# Supplementary Note: Sequence Changes in a Minibinder Against a Thioredoxin Domain

The binder covers a mostly greasy face of its target, made of an exposed strand and the helices around it, with a patch of acidic residues at one edge. The target is a thioredoxin domain-containing protein from Cystobacterineae, and the binder is a minibinder of 63 residues. Whether a mutation helps or hurts binding was judged by computation, from a structure prediction model's scoring of the interface; the structures are predictions too, and nothing was measured.

Target sequence: MAVVSLDSRSFGPTLGRPGTLLIDWWARWCSPCRIFGPVFEGMAERYPDITFARVEVNGQPELVEVMGVQVLPTLMVFRDGFLLLHHVGVLLEPMLEDVIRQALALDMDEVRRKLAEYRASQARVRVGLHGV

Starting binder sequence: MTRREKVRRAARIVREELRRWREAFGGSVLSSSSRSSSSPEELARYPIPAGELVARLLAEIDR

Computed backbone of the complex, before any changes:
């Protein structure tokens, strides 16, 4: 299946998977979503190793609230559990493909190393509240 | 906690985490503009590790 629909049970496990994930947040009443939907579906056919998913917002009010989605369409891009992009509005094919190519080009070992360095500095700050 | 309270707590935590990471790391890693407006070094900066947090918070809502 090229594009999968997510609900409250599948959303968390899907975010936990390794690899690249794009999420289209949409609704039937959303006119711009009719422009973005076909672009998203076409890109899914071109990149079968990427997970393309959708959340229909009227059916998923808790997900909408947790993730802070306010305007439709919204695109979220994840790789290996890292949120890389939160974009509001329509992306046409050239821009969506550019986003995908950027996500695939990331050196995720470097990303994980920088995160570990950041977390180490935050742990020292919390422990170092001795010096307040 | 009620389910409603768990959802509001999760939303607050996610919002606060995204704000902290944006402030510490300069916002989104990817550009939604043309390719000529982004450099490879900028693309390597500071992705937000939201997935594990969100998955945990959603699982807690269902307990």
């Amino acid at each position: 299946m090229a594009v999968v629909s997510l609900d409250s049970r599948s959303f968390g496990p899907t975010l936990g998977r390794p690899g690249t994930l794009l999420i289209d947040w949409w609704a039937r009443w959303c006119s711009p979503c009719r422009i973005f939907g076909p672009v998203f579906e076409g890109m899914a056919e071109r990149y079968p190793d990427i997970t393309f998913a959708r959340v229909e917002v009227n059916g998923q009010p808790e997900l909408v609230e947790v993730m802070g989605v306010q305007v439709l369409p919204t695109l979220m891009v994840f790789r290996d559990g890292f949120l890389l992009l939160h974009h509001v509005g329509v992306l046409l094919e050239p821009m969506l493909e550019d986003v995908i190519r950027q996500a695939l080009a990331l050196d995720m070992d470097e990303v994980r190393r920088k995160l570990a360095e950041y977390r180490a500095s935050q742990a020292r700050v919390r422990v170092g509240l001795h010096g307040v | 906690m009620t389910r409603r309270e768990k959802v509001r707590r999760a939303a607050r935590i996610v919002r606060e985490e995204l704000r902290r990471w944006r402030e510490a790391f300069g916002g989104s890693v990817l550009s939604s503009s043309s390719r000529s407006s982004s450099s490879p070094e900028e693309l390597a900066r500071y992705p937000i590790p939201a997935g594990e947090l969100v998955a945990r918070l959603l699982a807690e809502i269902d307990r």

In the starting model, binder helix 1 ran along the target's acidic patch, where R3 and R4 formed salt bridges with target E62 and E65, and reached target L115 and Y118 through W21. The loop at V29 and L30 lay along target strand residues L84 and L85. The loop from P47 to P49 met target F82 and L83, and helix 4 placed V54 and L58 against target F11, L15, L63, V66 and M67. Each mutant below is compared with the template, the best design up to that point.

## 1. L43→M/I48→E/A55→R

This mutant changed L43 in helix 3, I48 in the loop after it and A55 in helix 4. Predicted binding was reduced, and the template was kept. I48 had paired backbone to backbone with target L83; E48 lost that pairing and only grazed target L115 and R119. M43 gained contact with target L106, while R55 kept A55's contact with target G12 and added G16. The binder shifted, and R4 lost its salt bridge with target E65. A charged side chain probably suited this greasy strand edge poorly, though the trio alone cannot assign the loss.

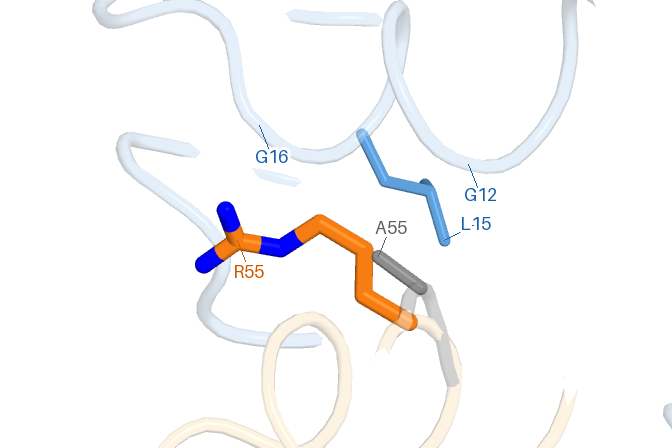
A55→R with the old side chain in gray, the new one in orange and target residues G12, L15 and G16 in blue. Dashes in these pictures mark polar contacts in a single prediction; the description keeps to bonds found in a majority of the models.

## 2. R4→Y/L30→P/L43→N

These mutations fell in helix 1, the V29–L30 loop and helix 3. Predicted binding was unchanged, so none was carried forward. L30 had touched target V77, L84, L85, Q102 and A103 and paired with the backbone of L84; P30 kept only slight contact with target L84, L85 and H86. Y4 lost the salt bridge with target E65, but R8 formed one with the same residue, which may have softened the loss. Neither L43 nor N43 held a lasting contact.

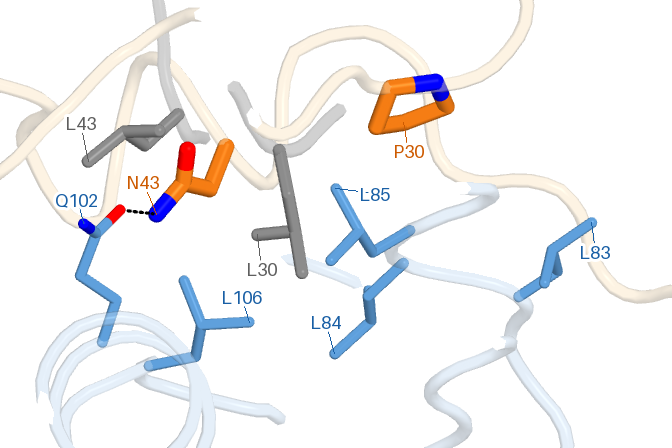
L30→P and L43→N, with the old binder laid onto the new pose, near target residues L83, L84, L85, Q102 and L106.

## 3. L43→M/A55→R

This mutant repeated two mutations of the first, leaving I48 in place. The modelled interface was no better and no worse than the template's, which stayed. M43 touched target L85, and R55 still rested on target G12. Some contacts nearby were lost: V29 with target L84, L30 with A103, and the hydrogen bond from S32 to H87. Since this pair was tolerated without E48, the glutamate was the likely source of the first mutant's reduced prediction.

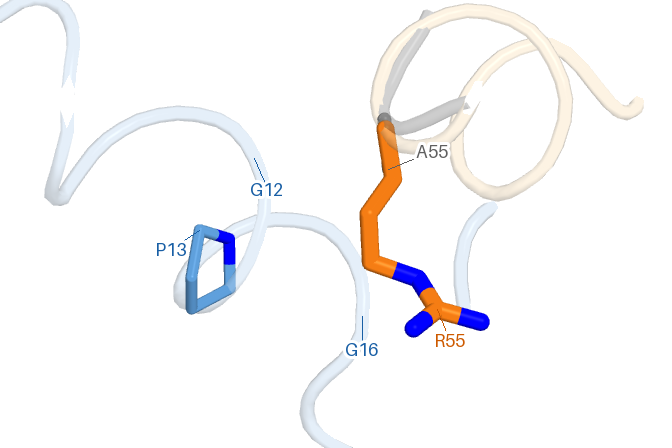
A55→R beside target residues G12, P13 and G16.

## 4. S28→N/I61→R

One mutation lay in the loop after helix 1, the other in helix 4. Predicted affinity decreased sharply, and the template was retained. S28 had rested on target L85, and I61 had made only slight contact with target E62 and V66. The model reached no dependable placement for the mutant, so its new contacts cannot be read. The modest contacts of the old residues do not explain so large a drop.

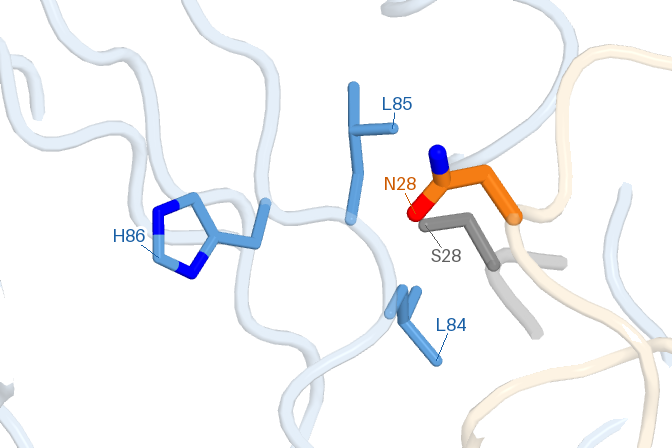
S28→N near target residues L84, L85 and H86.

## 5. W21→Y/L43→Y/P47→D

The mutations sat in helix 1, helix 3 and the loop before helix 4. The modelled interface deteriorated, and the template was kept. W21 had lain against target L115 and Y118, whereas Y21 made only glancing contact with L83 and L115. D47 gave up P47's contacts with target F82 and V111 for a salt bridge with target R119. Y43 found no lasting partner, and R4 lost its salt bridge with target E65. The new charge pair apparently did not repay the lost greasy and aromatic contact.

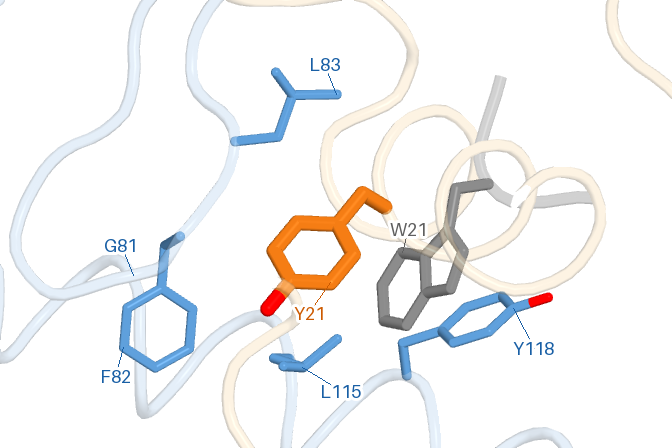
W21→Y among target residues G81, F82, L83, L115 and Y118.

## 6. S28→E/V29→F

Both mutations were in the loop after helix 1. Predicted binding was unchanged, and neither was adopted. S28's contact with target L85 vanished with E28. V29 had paired with the backbone of target L84 and touched L84 and L106; F29 rested on target L83 instead. Phenylalanine is also greasy, which may be why the strand accepted it.

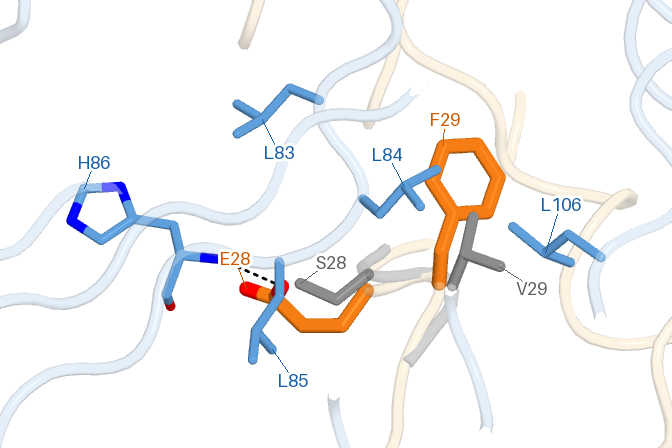
V29→F and S28→E beside target residues L83, L84, L85, H86 and L106.

## 7. R3→N/R8→H/L43→Q

Two of these mutations were in helix 1, facing the acidic patch, and one was in helix 3. Predicted affinity fell by a large margin, and the template stood. R3 had formed a salt bridge with target E62, and R8 had lain loosely near target E65; L43 had no lasting contact. The mutant's placement could not be trusted, so its contacts are unknown. Asparagine carries no charge, so losing the attraction to E62 probably contributed.

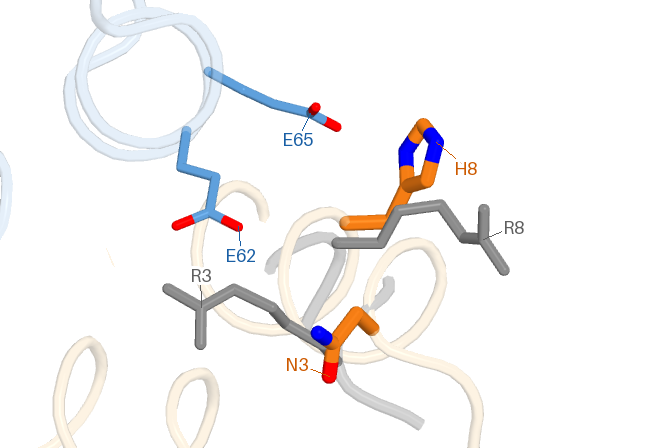
R3→N and R8→H near target residues E62 and E65.

## 8. R35→F/S36→L

These neighbors sat in helix 2, where neither old side chain held a lasting target contact. Predicted binding was improved, and both mutations entered the template. F35 settled among target L84, L85, V99, Q102 and A103, and its backbone hydrogen-bonded to Q102. L36 touched target D98 and V99. As the binder shifted, A44 reached target E110 and R45 reached K114, while L30 lost contact with L84, L85 and Q102. Greasy side chains probably suited this largely greasy pocket better than arginine and serine, though the pair does not show how the gain was shared.

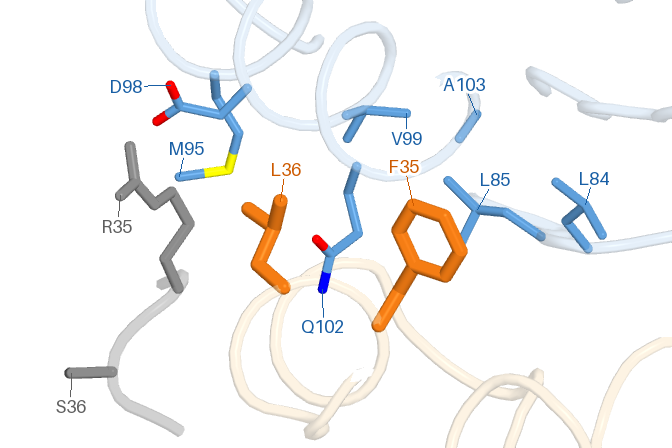
R35→F and S36→L, with the old binder laid onto the new pose, near target residues L84, L85, M95, D98, V99, Q102 and A103.

## 9. V14→L/L43→M

This mutant altered helix 1 and helix 3. The modelled interface deteriorated, so the template with F35 and L36 was kept. L14 rested on target M67, where V14 had only skimmed V66, and M43 exchanged L43's contact with target Q102 for one with L84. Meanwhile F35 lost its contacts with target Q102 and A103 and its backbone hydrogen bond to Q102. That loosening may have outweighed the new contacts.

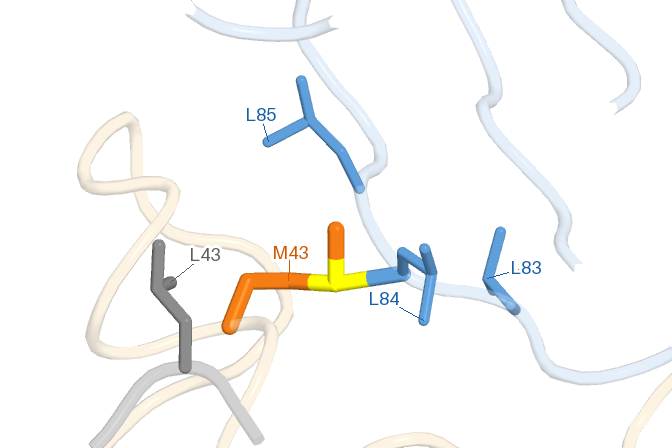
L43→M, with the old binder laid onto the new pose, near target residues L83, L84 and L85.

## 10. S33→E/I48→E/A55→R

The mutations lay in helix 2, the loop before helix 4, and helix 4. Predicted binding was reduced, and nothing was carried forward. E48 again lost the backbone pairing with target L83, while R55 kept contact with target G12. Neither S33 nor E33 had a lasting contact. W21 and A24 moved off target Y118, and W21 also left L115, forming a hydrogen bond to the backbone of L83. E48 is again a plausible cause, but E33 was not tested apart from it.

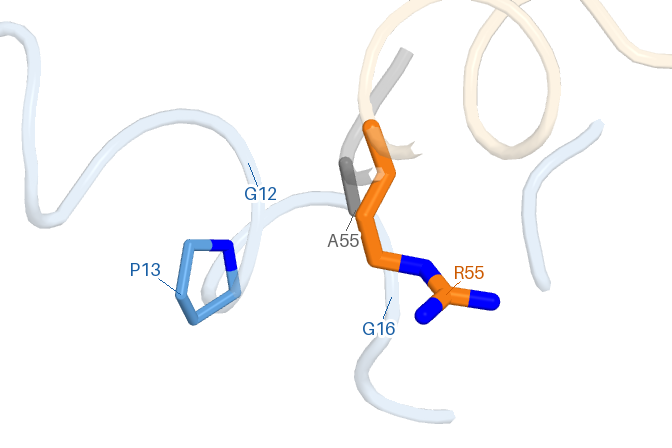
A55→R beside target residues G12, P13 and G16.

## 11. L18→M/I48→P

Here helix 1 and the loop before helix 4 were changed. Predicted affinity dropped heavily, and the template was retained. M18 made firmer contact with target L83 than L18 had, but P48 lost the backbone pairing with that same residue. The binder shifted, W21 left target L115 and Y118, and A24 left Y118. The lost pairing, seen earlier with E48, probably contributed.

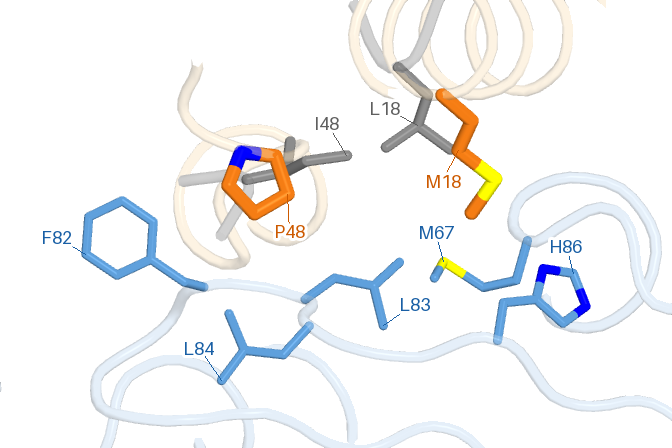
I48→P and L18→M near target residues M67, F82, L83, L84 and H86.

## 12. V7→K/V29→M/S38→E

These mutations were spread over helix 1 and two loops. The modelled interface deteriorated severely, and the template was kept. V7 had rested on target E62 and E65, V29 had lightly touched L84, L85 and H86, and S38's backbone had hydrogen-bonded to target Q102. No reliable placement emerged for the mutant. Lysine's positive charge might have been expected to suit the two glutamates, so the contacts leave the result unexplained.

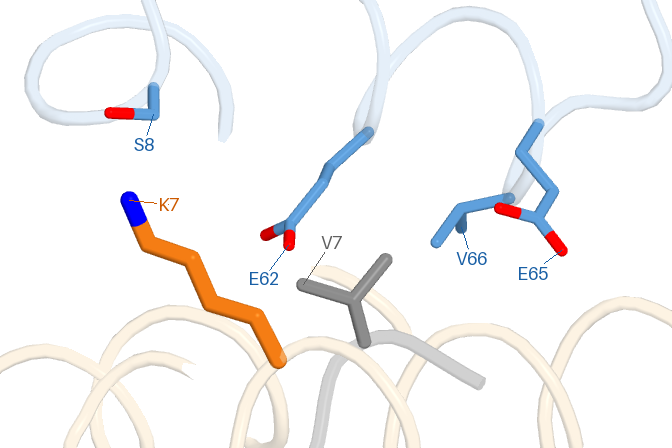
V7→K near target residues S8, E62, E65 and V66.

## 13. W21→Q/E41→I

Helix 1 and helix 3 each received one mutation. Predicted binding was greatly reduced, and the template remained. W21's contacts with target L115 and Y118 disappeared with Q21, and E41's slight contact with target K114 disappeared with I41. S32 also lost its hydrogen bond and contact with target H87, and F35 lost L84. A polar glutamine probably could not replace the broad aromatic surface of tryptophan.

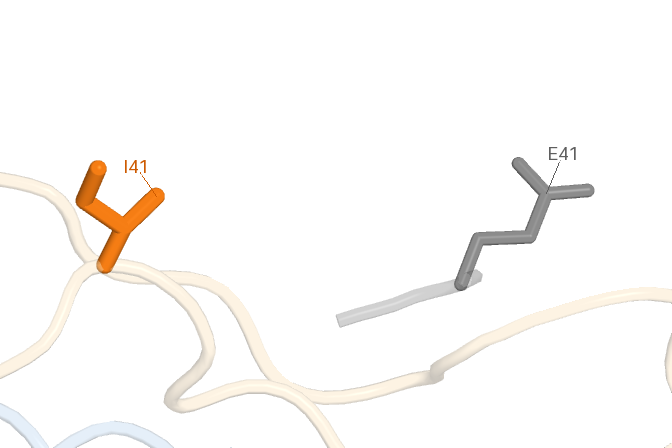
E41→I, with the old binder laid onto the new pose; no target residue is close enough to be drawn.

## 14. A11→Y/L43→A

This pair changed helix 1 and helix 3. Predicted affinity decreased strongly, and neither mutation was adopted. A11 had sat against target E65 and V66, and L43 had touched target Q102. The model gave no trustworthy placement. Tyrosine is far larger than alanine and may not have fitted between the two helices, though L43→A was changed at the same time.

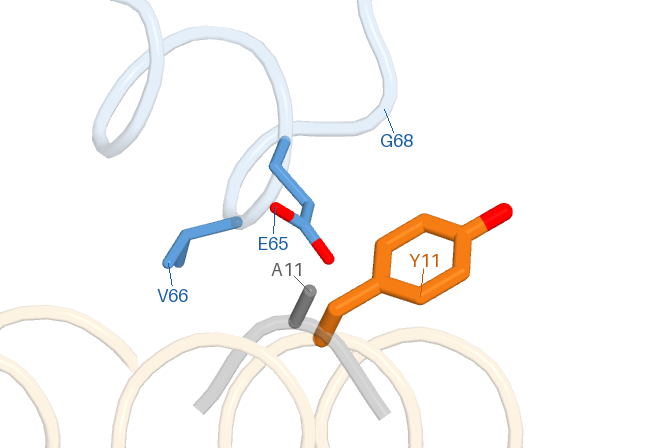
A11→Y near target residues E65, V66 and G68.

## 15. L30→P/S32→A/A55→R

The mutations were in the loop after helix 1, at helix 2 and in helix 4. Predicted binding was improved, and all three joined the template. P30 paired backbone to backbone with target H86, which L30 had only lightly touched. A32 kept contact with target H87, hydrogen-bonded to it through its backbone and added L91. R55 still rested on target G12, and V29 gained L83 and H86. Two contacts were lost, F35 with L84 and S38's backbone hydrogen bond to Q102. The better fit of the loop to the strand may explain the gain, which cannot be credited to any one mutation.

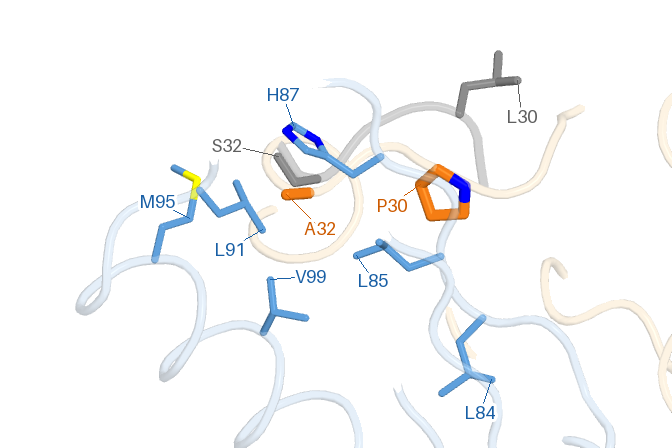
S32→A and L30→P near target residues L84, L85, H87, L91, M95 and V99.

## 16. W21→E/V29→Y/F35→N

This mutant changed three contact residues, in helix 1, the following loop and helix 2. The modelled interface deteriorated markedly, and the template was kept. E21 merely grazed target L83, and Y29 left L83, L85 and H86 for slight contact with V111. N35 lost everything F35 had held: target L85, V99, Q102 and A103. The backbone hydrogen bonds of P30 and A32 to the strand went too. Polar side chains at 21 and 35 were probably a poor match for greasy surroundings, but the three effects cannot be separated.

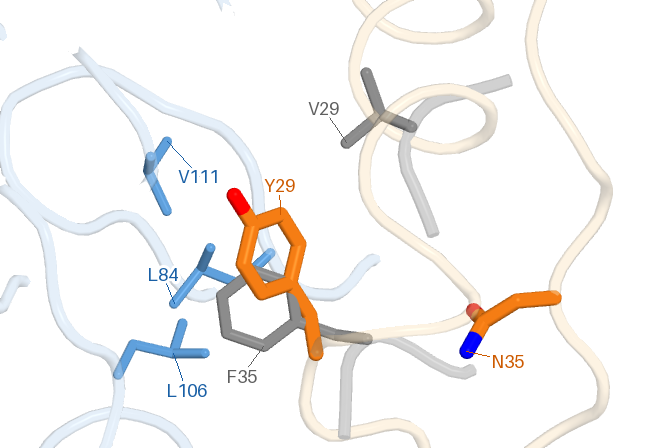
V29→Y and F35→N, with the old binder laid onto the new pose, near target residues L84, L106 and V111.

## 17. A24→H/S28→V/R63→A

The mutations lay in helix 1, the loop after it and the chain's end. Predicted binding was unchanged, and none was kept. H24 retained A24's contact with target Y118 and added a hydrogen bond to target S121. Positions 28 and 63 had no lasting contact before or after. The extra hydrogen bond apparently added little.

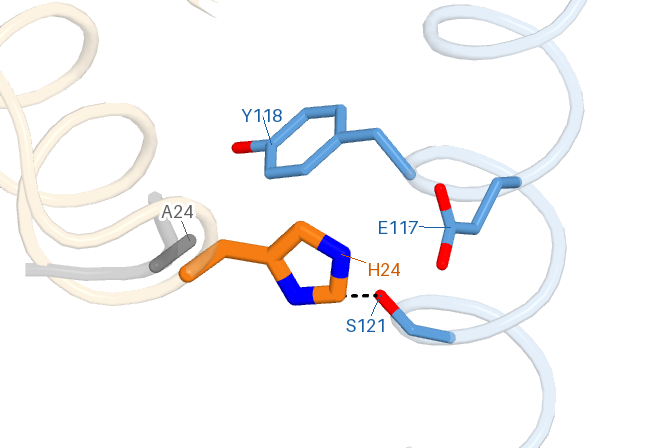
A24→H near target residues E117, Y118 and S121.

## 18. S38→A/I48→A

Both mutations were in loops, one on each side of helix 3. Predicted affinity fell steeply, and the template stood. A48 lost the backbone pairing with target L83 and only skimmed R119, while position 38 traded slight contact with Q102 for slight contact with K114. W21 lost target Y118, and F35 and L43 loosened from Q102. Alanine is much smaller than isoleucine and may have failed to hold the loop in place.

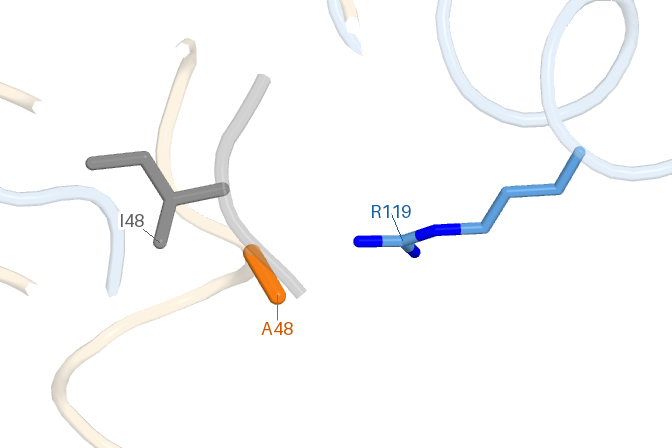
I48→A, with the old binder laid onto the new pose, near target residue R119.

## 19. A24→H/Y46→F

These mutations sat in helices 1 and 3. The modelled interface was unchanged overall, and the template was kept. H24 again touched target Y118 and hydrogen-bonded to S121, and F46 made the same slight contact with target L83 as Y46. E17 gained a hydrogen bond to Y118, and F25 gained contact with K114. These additions at the edge apparently carried little weight.

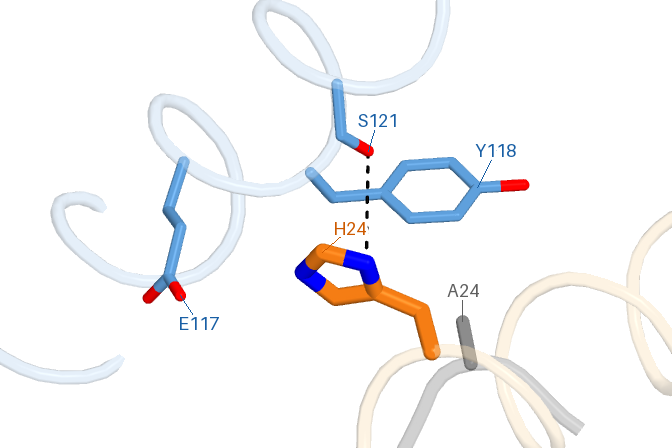
A24→H near target residues E117, Y118 and S121.

## The best design

The best design was the template formed by mutant 15, carrying L30→P, S32→A, R35→F, S36→L and A55→R. Its predicted binding was far better than that of the starting binder.

Best binder sequence: MTRREKVRRAARIVREELRRWREAFGGSVPSASSFLSSSPEELARYPIPAGELVRRLLAEIDR

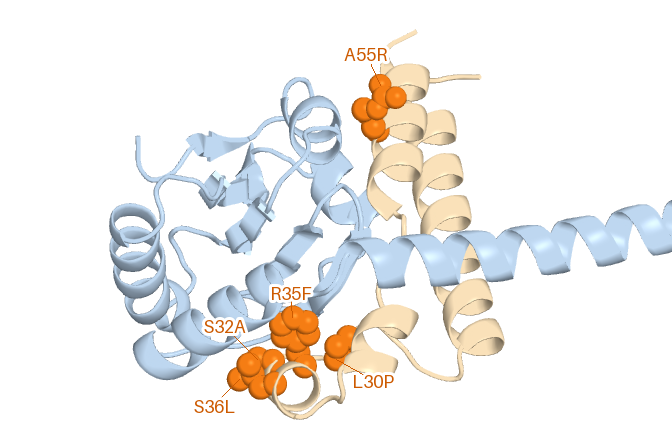
The whole complex, with the target in pale blue, the binder in pale orange and the side chains that differ from the start as orange spheres.

## What this target wants from a binder

The predictions favored greasy side chains over the target's strand and the helix beside it. Phenylalanine at 35 and leucine at 36 filled the area around target L85, V99 and Q102, and the mutant with asparagine at 35 did much worse, although it changed two other contact residues. Tryptophan at 21, against target L115 and Y118, was the best residue tried there; tyrosine, glutamine and glutamate all came with reduced predictions, always in company.

Isoleucine at 48 is the clearest position to leave alone. Glutamate, proline and alanine each lost the backbone pairing with target L83, and each mutant was predicted to bind less well; for glutamate, the comparison of mutants 1 and 3 points to the mutation itself.

Near target E62 and E65, a positive charge at position 3 looks useful, while R4 could be replaced when R8 took over its salt bridge. A small residue at 11 seems safer than a bulky one. Both rest on mutants with several mutations.

Other positions were more forgiving. Arginine at 55 was tolerated beside target G12, as was histidine at 24 beside Y118. Proline at 30 and alanine at 32 belonged to an improved trio, but their separate shares are unknown. The main things to avoid are polar or charged replacements at 21, 35 and 48, and new edge contacts bought by loosening these central ones.